# Tuning an antibody against a bacterial DUF4160 protein

The starting design was an antibody Fv, a pair of heavy-chain and light-chain variable domains, aimed at a bacterial DUF4160 domain-containing protein. All structures and binding effects described here were predicted by computer, and none is an experimental finding.

Target sequence: MPTVAIINGIRVEFYFDEDPPPHFHARYAEFIAQIEIERLVIVKGSLPNPQLRMVQEWASSRREQLRAAWEACASGSNPGRIP

Starting design: VH: EVQLVQSGAEVKKPGASVKVSCKASGYTFTHGKMYWVRQAPGQGLEWIGEIWANGGSANFNEKFKSRATLTVDTSTSTAYLELSSLRSEDTAVYYCARRGSSGYWGQGTLVTVSS VL: DIQMTQSPSSLSASVGDRVTITCKASQNVYFFLAWFQQKPGKAPKGLIRSADTLQSGVPSRFSGSGSGTDFTLTISSLQPEDFATYYCQQYKSDPWTFGQGTKVEIK

The predicted pose of the binder on its target:
């Protein structure tokens, strides 16, 4: 599973061949959350509130790149890094 | 609606090859993988391998690696499993499957290998 | 590869019974765990994804729980149509791996 970003110890990861709707995973310590790209809400799992806010803020201006990463992973391509 | 429709049953002699087809509909075929699984009579499920449906790489269970070939035809949204050097223990129902929320499976293709 | 181990391998139960089937993964699979039902002569049918999310059209008597390495499928009140073999499957890592199956039989 490619890591596209690390935000203050939070790993933003994409898994290959996952079910829609488009989402990414944020991993921090023992926590992992599946976050929907369009709504930026947790679909499964959890994160502490400070880390959730950081991820949401980071992602809110990067939806286009996150959508592209989703499509790349759906095709088996490496999505690269999202700065 | 996602559907996976497989080719019909086959009867083969030991040493022959078989090619099973799996035609997909109801989703974007080129997104994701197609998985192949078999089930011998009275047995559990055994993973054979997987292929990226855009014609990308395949990955195989070591048990089948030397005898299995996975291909796709994106123009017809069809995946293929070819298994060569067949033995009697290859008698099984062969399934294609799509990873996803619904766990869609083809109806299965019985391959019988008998002398 | 991640090994999946189911318990029990078979069980006998009566209509109305609560049935519990467990599945252990050899590595952390987080919530990437699915449950399937298979009746004789039929393809497997998806029941649960993401450890605890019911697939569309699956009766509410089916439920899943767990995360990490230990997972449970529960049928709260067994019905005649529930006599089948049940498989767990991890999809955290390729390749897919399946439990050995649990056959639920009429007592």
């Amino acid at each position: 599973m490619p890591t596209v970003a690390i935000i203050n110890g939070i790993r933003v990861e994409f898994y290959f061949d996952e079910d829609p709707p488009p989402h990414f995973h944020a991993r921090y310590a023992e926590f992992i959350a599946q976050i929907e790209i369009e709504r930026l809400v947790i679909v499964k799992g959890s994160l502490p509130n400070p880390q959730l806010r950081m991820v949401q803020e980071w992602a809110s201006s990067r939806r286009e790149q996150l959508r592209a990463a989703w499509e790349a992973c759906a095709s088996g391509s490496n999505p690269g890094r999202i700065p | 609606e996602v559907q996976l429709v497989q080719s019909g049953a086959e009867v083969k002699k030991p040493g022959a090859s078989v090619k099973v087809s799996c035609k997909a509909s109801g989703y974007t075929f080129t997104h994701g993988k197609m998985y192949w699984v078999r089930q011998a009579p009275g047995q559990g499920l055994e993973w054979i391998g997987e292929i990226w449906a855009n014609g990308g790489s395949a990955n195989f269970n070591e048990k089948f690696k030397s005898r299995a070939t996975l291909t796709v035809d994106t123009s017809t949204s069809t995946a293929y499993l070819e298994l060569s050097s067949l033995r009697s223990e290859d008698t099984a129902v062969y399934y294609c499957a799509r990873r996803g929320s619904s766990g869609y499976w083809g109806q299965g293709t019985l391959v019988t290998v008998s002398s | 590869d991640i090994q999946m181990t189911q318990s029990p391998s078979s069980l006998s139960a009566s209509v109305g019974d609560r049935v519990t089937i467990t599945c252990k993964a050899s590595q952390n699979v987080y919530f990437f765990l699915a449950w399937f039902q298979q009746k004789p002569g039929k393809a497997p049918k998806g029941l649960i994804r993401s450890a605890d999310t019911l697939q569309s059209g699956v009766p509410s008597r089916f439920s899943g729980s767990g995360s990490g390495t230990d997972f449970t499928l529960t049928i709260s009140s067994l019905q005649p149509e529930d006599f089948a073999t049940y498989y767990c499957q991890q999809y955290k890592s390729d390749p897919w791996t399946f439990g050995q199956g649990t056959k639920v039989e009429i007592k």

Residues are numbered sequentially along each chain, without an antibody numbering scheme.

The heavy chain sat against two patches of the target. At one, its K33, W52 and R99 met the loop carrying F16 and D17. At the other, its G32, W52 and N54 reached the stretch from A74 to G76. Light-chain Y30, F31 and F32 lay across the target's Y15 and the strand residues H25 and I32, while light-chain D52 and T53 held the target's K44.

A script chose the swaps. Each mutant was built on the running best and compared with it.

## 1. Heavy-chain N54E/G100N with light-chain F31G

Heavy-chain N54 hydrogen-bonded to the backbone of target S75, and heavy-chain G100 had no regular partner. Light-chain F31 rested against target H25, K44 and G45.

The mutant ranked worse and could not be placed reliably on the target. Glycine leaves nothing where the phenylalanine ring had been, a plausible cost, but either heavy-chain swap could also have contributed.

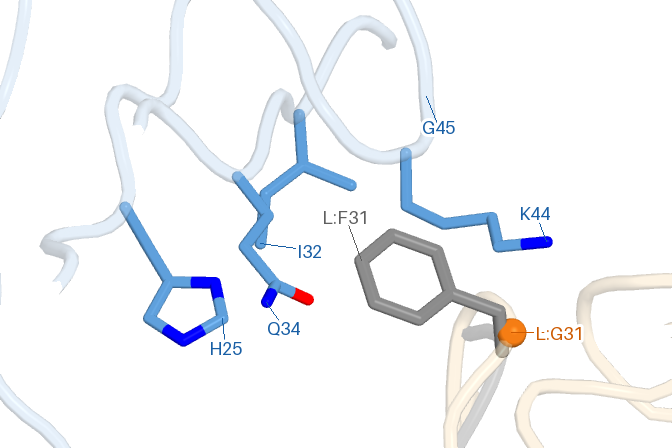
Light-chain F31G near target H25, I32 and K44, with the old side chain gray, the new one orange and target residues blue. In every panel, a dashed line is a polar contact in that particular model; the description keeps to bonds found in a majority of the models.

## 2. Light-chain S50M

This serine in CDR-L2 only grazed the target's K44.

The calculation disfavored methionine, and the starting design remained the running best. With no trustworthy binding mode to inspect, the cause was unclear; the longer side chain may have lacked room in this arrangement.

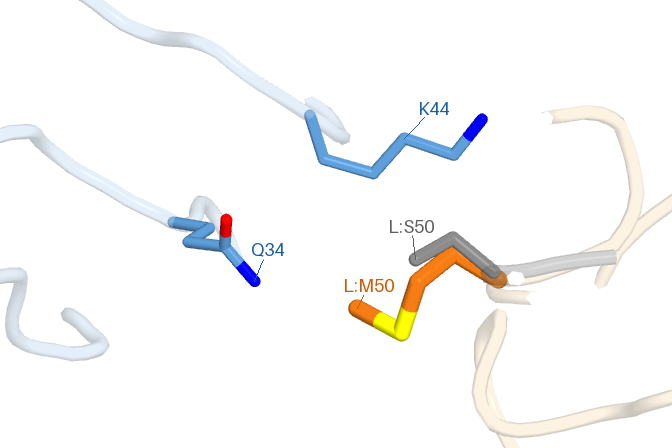
Light-chain S50M beside target Q34 and K44.

## 3. Heavy-chain K33R with light-chain R49K

Heavy-chain K33 leaned on target D17 and made a backbone hydrogen bond to it. Light-chain R49, in the framework, just brushed target D19.

The pair ranked better and became the running best. Heavy-chain R33 kept the backbone bond, formed a salt bridge with D17 and hydrogen-bonded to the backbone of target F16. Light-chain K49 made a salt bridge with D19, and light-chain F31 now reached target I32. Both new cations thus found partners on an acidic loop, which probably helped, though neither swap can take sole credit.

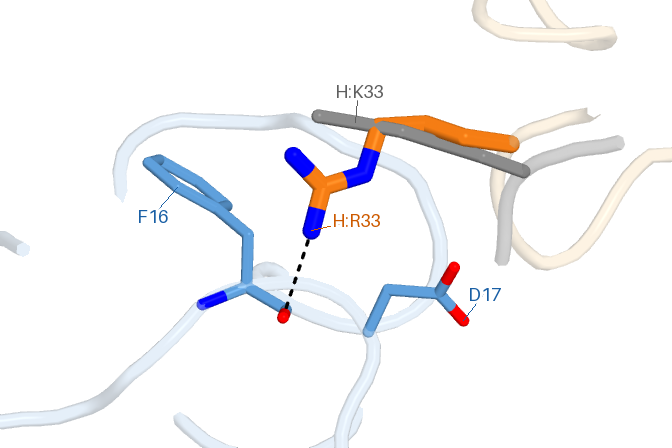
Heavy-chain K33R beside target F16 and D17.

## 4. Heavy-chain W52Y

This CDR-H2 tryptophan spanned two target patches, touching F16 and D17 on one side and S75 and G76 on the other.

Tyrosine ranked worse, and the predicted placement became uncertain. One possibility is that it was too small to span the patches as tryptophan had, yet too bulky to let them settle differently.

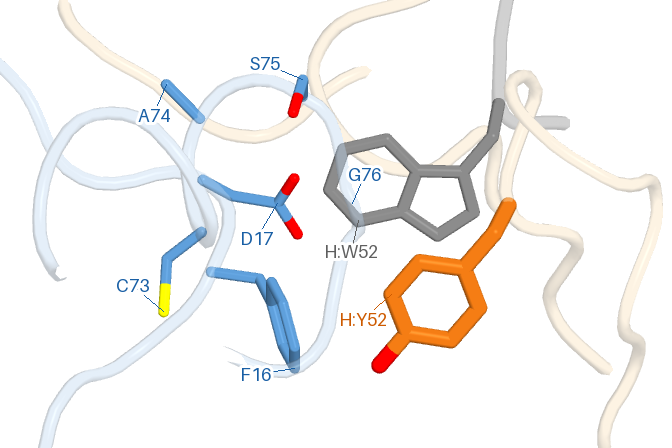
Heavy-chain W52Y among target F16, D17, S75 and G76.

## 5. Heavy-chain G32K/R33F

Heavy-chain G32 shared a backbone-to-backbone hydrogen bond with target A74. Its neighbor R33 was bonded to target F16 and D17.

The calculation strongly disfavored this mutant and found no dependable pose. Phenylalanine cannot reproduce arginine's salt bridge or side-chain hydrogen bonds, and lysine might crowd a close backbone approach. Either could account for the drop.

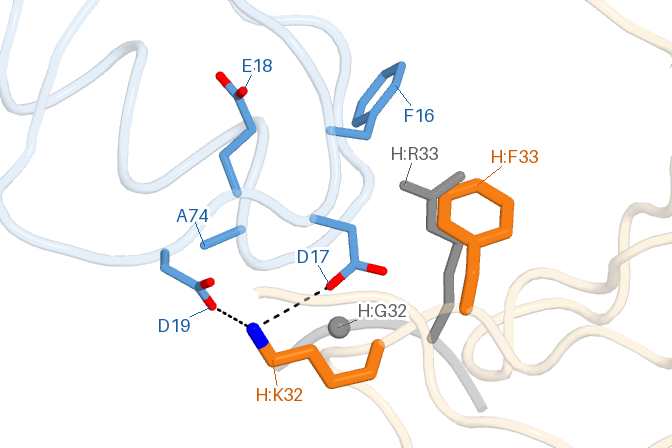
Heavy-chain G32K/R33F near target F16, D17 and A74.

## 6. Heavy-chain R33F with light-chain F32Q

Heavy-chain R33 supplied polar contacts to target F16 and D17, while light-chain F32 nestled against target Y15, H25 and I32.

The mutant ranked far worse, with no convincing placement. It removed a charge from an acidic patch and a ring from a largely aromatic and nonpolar one. R33F had now appeared in two large drops, which cast suspicion on it without isolating it.

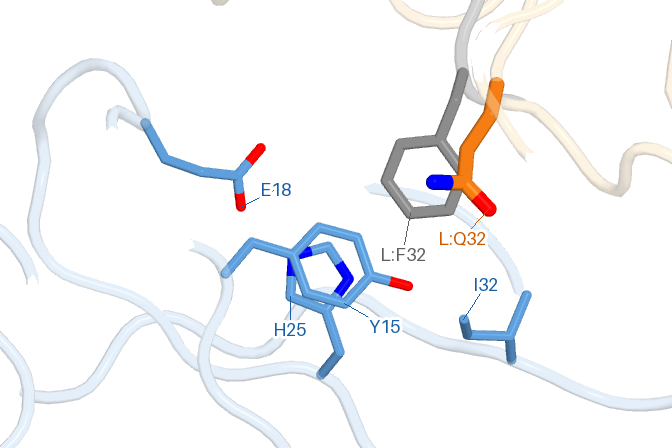
Light-chain F32Q near target Y15, H25 and I32.

## 7. Heavy-chain W52N

The tryptophan touching target F16, D17, S75 and G76 was exchanged for a small polar residue.

The mutant ranked about the same, so the running best was unchanged. Its contacts, however, had shifted. Heavy-chain N52 hydrogen-bonded to target S77 and the backbone of G76. Heavy-chain G32 moved its backbone bond from target A74 to S75, and heavy-chain R33 reached G76. Meanwhile, heavy-chain N54 let go of S75 and heavy-chain R99 stopped leaning on D17.

New hydrogen bonds apparently offset the lost aromatic surface. Since tyrosine had fared worse, size alone did not explain this position.

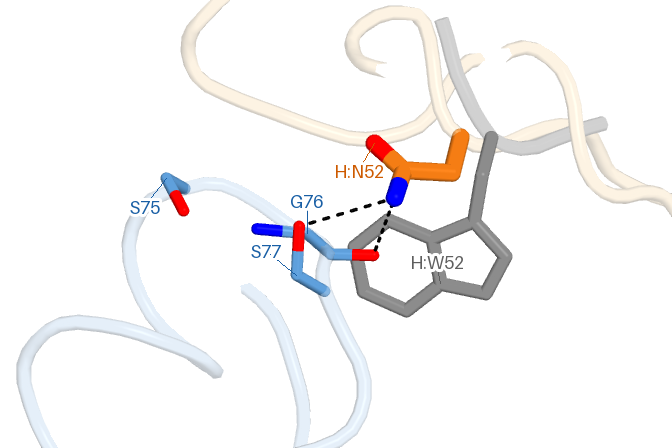
Heavy-chain W52N beside target S75, G76 and S77.

## 8. Heavy-chain W52N with light-chain F31Y/Y91Q

Heavy-chain W52 still bridged its two patches. Light-chain F31 touched target H25, I32, K44 and G45, whereas light-chain Y91, in CDR-L3, had no consistent contact.

The calculation favored the combination, and all three swaps were carried forward. Light-chain Y31 retained much of the ring's packing and added hydrogen bonds to target H25 and the backbone of Q34. Light-chain Q91 hydrogen-bonded to target Y15. The heavy chain shifted much as in the previous mutant, with N52 and R33 bonding to the backbone of target G76, although its R99 lost a salt bridge to D17.

Because W52N alone had been neutral, the light-chain swaps were the likelier source of the gain. Their separate shares remained unknown.

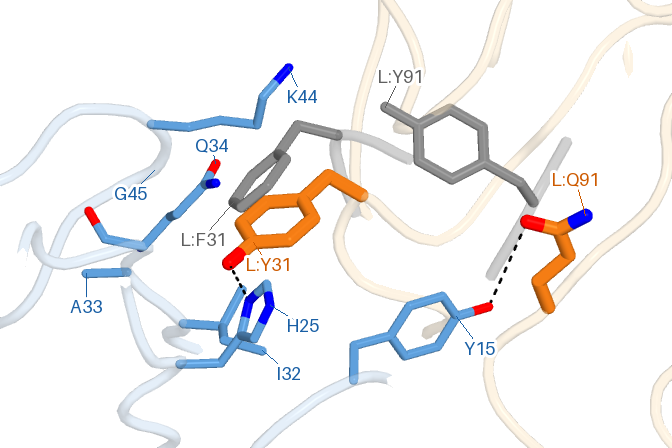
Light-chain F31Y/Y91Q with target Y15, H25, I32 and Q34.

## 9. Heavy-chain R33K

Heavy-chain R33 now lay against target F16 and G76 and hydrogen-bonded to the G76 backbone.

Returning to lysine ranked worse. It still touched F16 but lost G76, and heavy-chain G32 lost its bond to target S75. New contacts elsewhere, including a salt bridge from heavy-chain R98 to target D17, did not compensate. Both residues are positive, so arginine's advantage probably came from its longer reach and broad, hydrogen-bonding guanidinium group.

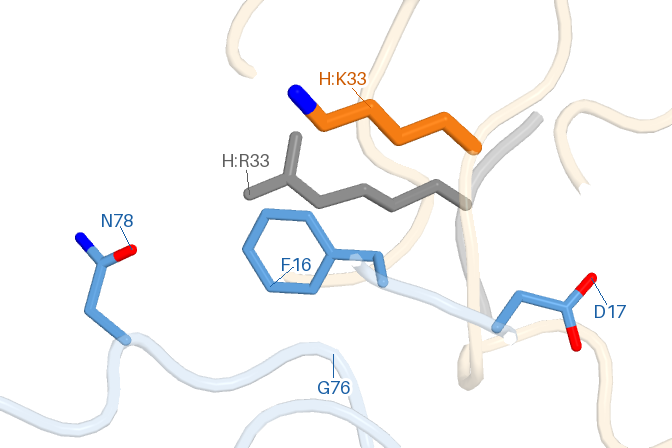
Heavy-chain R33K near target F16, D17 and G76.

## 10. Heavy-chain R33W with light-chain K49G

Heavy-chain R33 linked target F16 and G76, and light-chain K49 formed a salt bridge with target D19.

The result ranked far worse, and the model could not settle on a binding mode. Two positive charges had been removed from beside the acidic loop, and tryptophan may also have been too bulky for arginine's slot. These effects could not be separated.

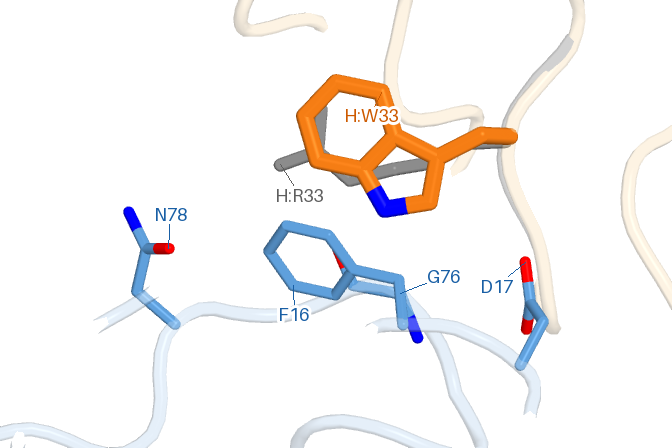
Heavy-chain R33W near target F16, D17 and G76.

## 11. Light-chain S50M

In the running best, light-chain S50 now sat against target K44 and made a backbone hydrogen bond to it.

Methionine was favored by the calculation and joined the running best. It preserved the K44 contacts and extended to target Y15, whose ring suits a flexible nonpolar neighbor.

The identical swap had ranked worse in mutant 2. The intervening changes, perhaps including the smaller residue at light-chain 91, may have made room for it. A swap's value can depend on its background.

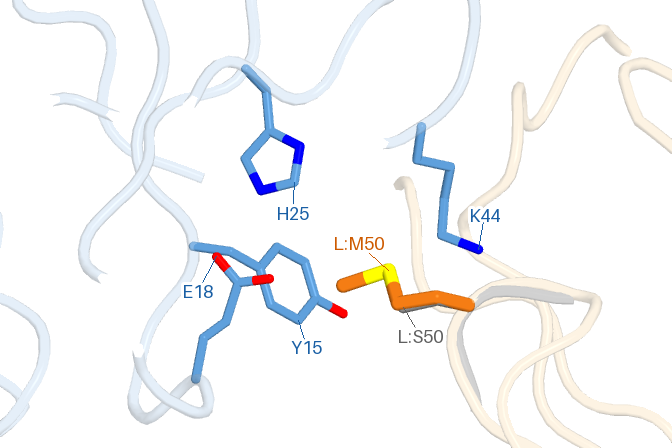
Light-chain S50M with target Y15, E18 and K44.

## 12. Heavy-chain R33K with light-chain Y31F

Heavy-chain R33 held target F16 and G76. Light-chain Y31 covered target H25, I32, A33 and K44, with hydrogen bonds to H25 and the Q34 backbone.

This double reversion was strongly disfavored. Heavy-chain K33 made no lasting contact. Light-chain F31 kept most of the packing but neither hydrogen bond, and light-chain F32 lost touch with target M1. R33K alone had cost less, suggesting that the tyrosine hydroxyl mattered too, although that earlier test lacked light-chain M50.

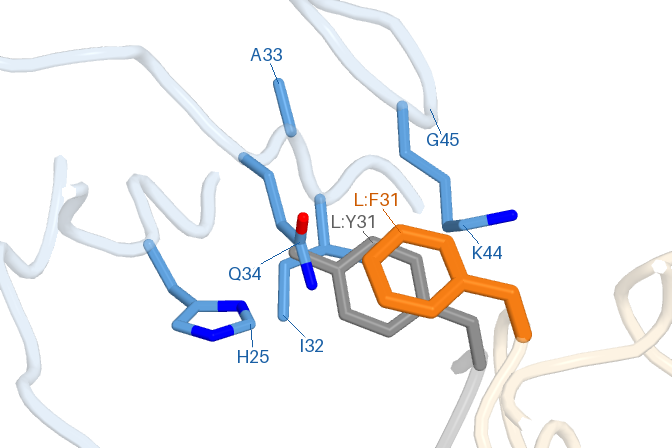
Light-chain Y31F against target H25, I32, Q34 and K44.

## 13. Heavy-chain H31K with light-chain T53D

Heavy-chain H31 rested on target S75, a helical residue. Light-chain T53 hydrogen-bonded to target K44.

The mutant ranked better, and both swaps were kept. Light-chain D53 formed a salt bridge with K44, joining its neighbor D52. Heavy-chain K31 touched S75 as histidine had, and heavy-chain R99 gained packing against target D17. The added charge pair was the most evident explanation, but neither swap was tested alone.

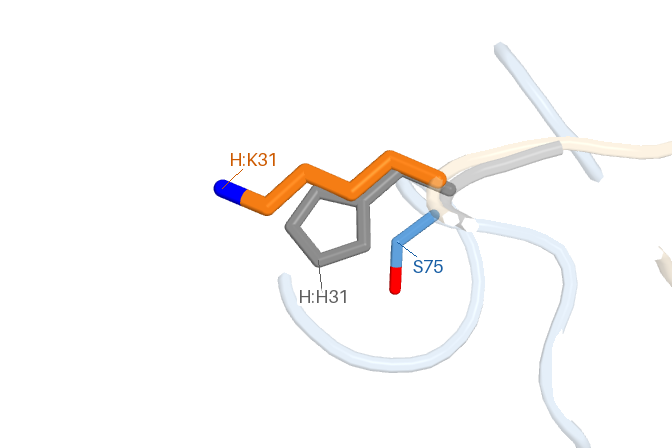
Heavy-chain H31K beside target S75.

## 14. Light-chain Q55L

This glutamine in CDR-L2 had no persistent contact with the target.

The calculation was essentially indifferent, and the swap was not carried forward. Leucine found no partner either, as might be expected for a position outside the interface.

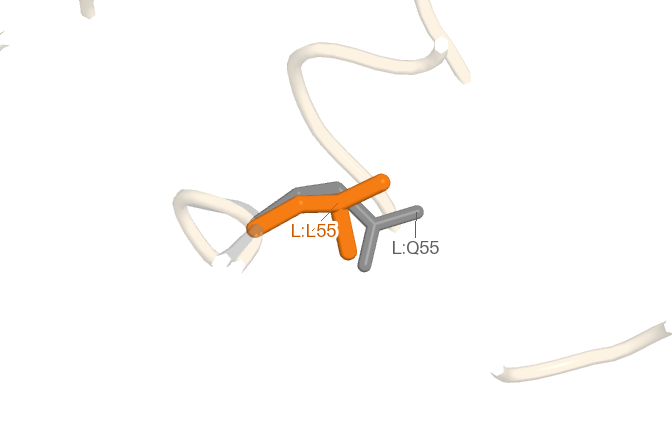
Light-chain Q55L, with no target residue near enough to be drawn.

## 15. Heavy-chain R33K/R99A with light-chain Y31R

Heavy-chain R33 contacted target F16, D17 and G76, and heavy-chain R99 lay against F16 with a salt bridge to D17. Light-chain Y31 packed and hydrogen-bonded along the target's strands.

The mutant ranked far worse and had no reliable pose. It disturbed both chains' footholds at once, and arginine at light-chain 31 may also have been repelled by target K44. No single swap could be blamed.

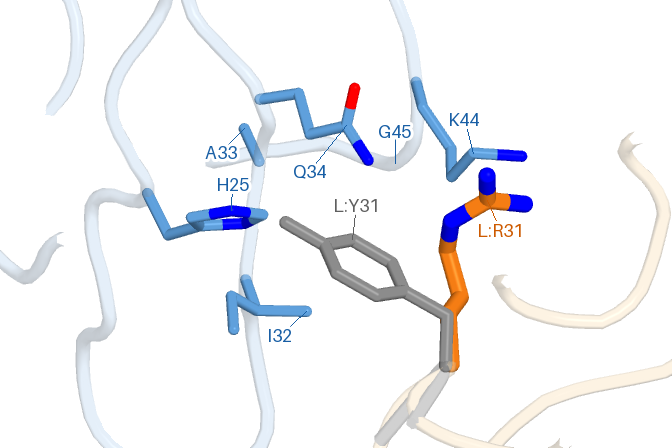
Light-chain Y31R near target H25, Q34 and K44.

## The overall best design

Mutant 13 was the overall best. It ranked far better than the start and had a confidently predicted interface. It carried heavy-chain H31K/K33R/W52N and light-chain F31Y/R49K/S50M/T53D/Y91Q.

Final design: VH: EVQLVQSGAEVKKPGASVKVSCKASGYTFTKGRMYWVRQAPGQGLEWIGEINANGGSANFNEKFKSRATLTVDTSTSTAYLELSSLRSEDTAVYYCARRGSSGYWGQGTLVTVSS VL: DIQMTQSPSSLSASVGDRVTITCKASQNVYYFLAWFQQKPGKAPKGLIKMADDLQSGVPSRFSGSGSGTDFTLTISSLQPEDFATYYCQQQKSDPWTFGQGTKVEIK

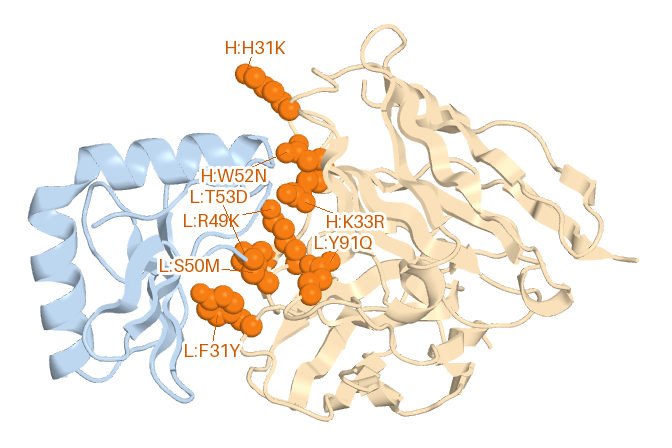
The whole final complex, with the target pale blue, the binder pale orange and side chains that differ from the start as orange spheres.

## What this target wants from a binder

On the heavy chain, the predictions favor arginine at 33, linking target F16 and D17 to G76. Lysine there ranked worse even as a single swap. The modelled interface also used R99 to pair with target D17, G32 to approach the S75 backbone, and N52 to bond with G76 and S77. Tryptophan ranked about as well as asparagine at 52, while tyrosine was disfavored.

On the light chain, the predictions favor aromatic residues at 30 to 32 over the target's strands, especially a tyrosine at 31 that can bond to H25 and Q34. The best design met target K44 with aspartates at 52 and 53, and target Y15 with glutamine at 91 and methionine at 50. That methionine helped only after other swaps were in place.

The calculations argue against aromatics at heavy-chain 33, removing positive charge near the target's acidic loop, and stripping the rings from light-chain 31 or 32, although all of those warnings came from combined swaps.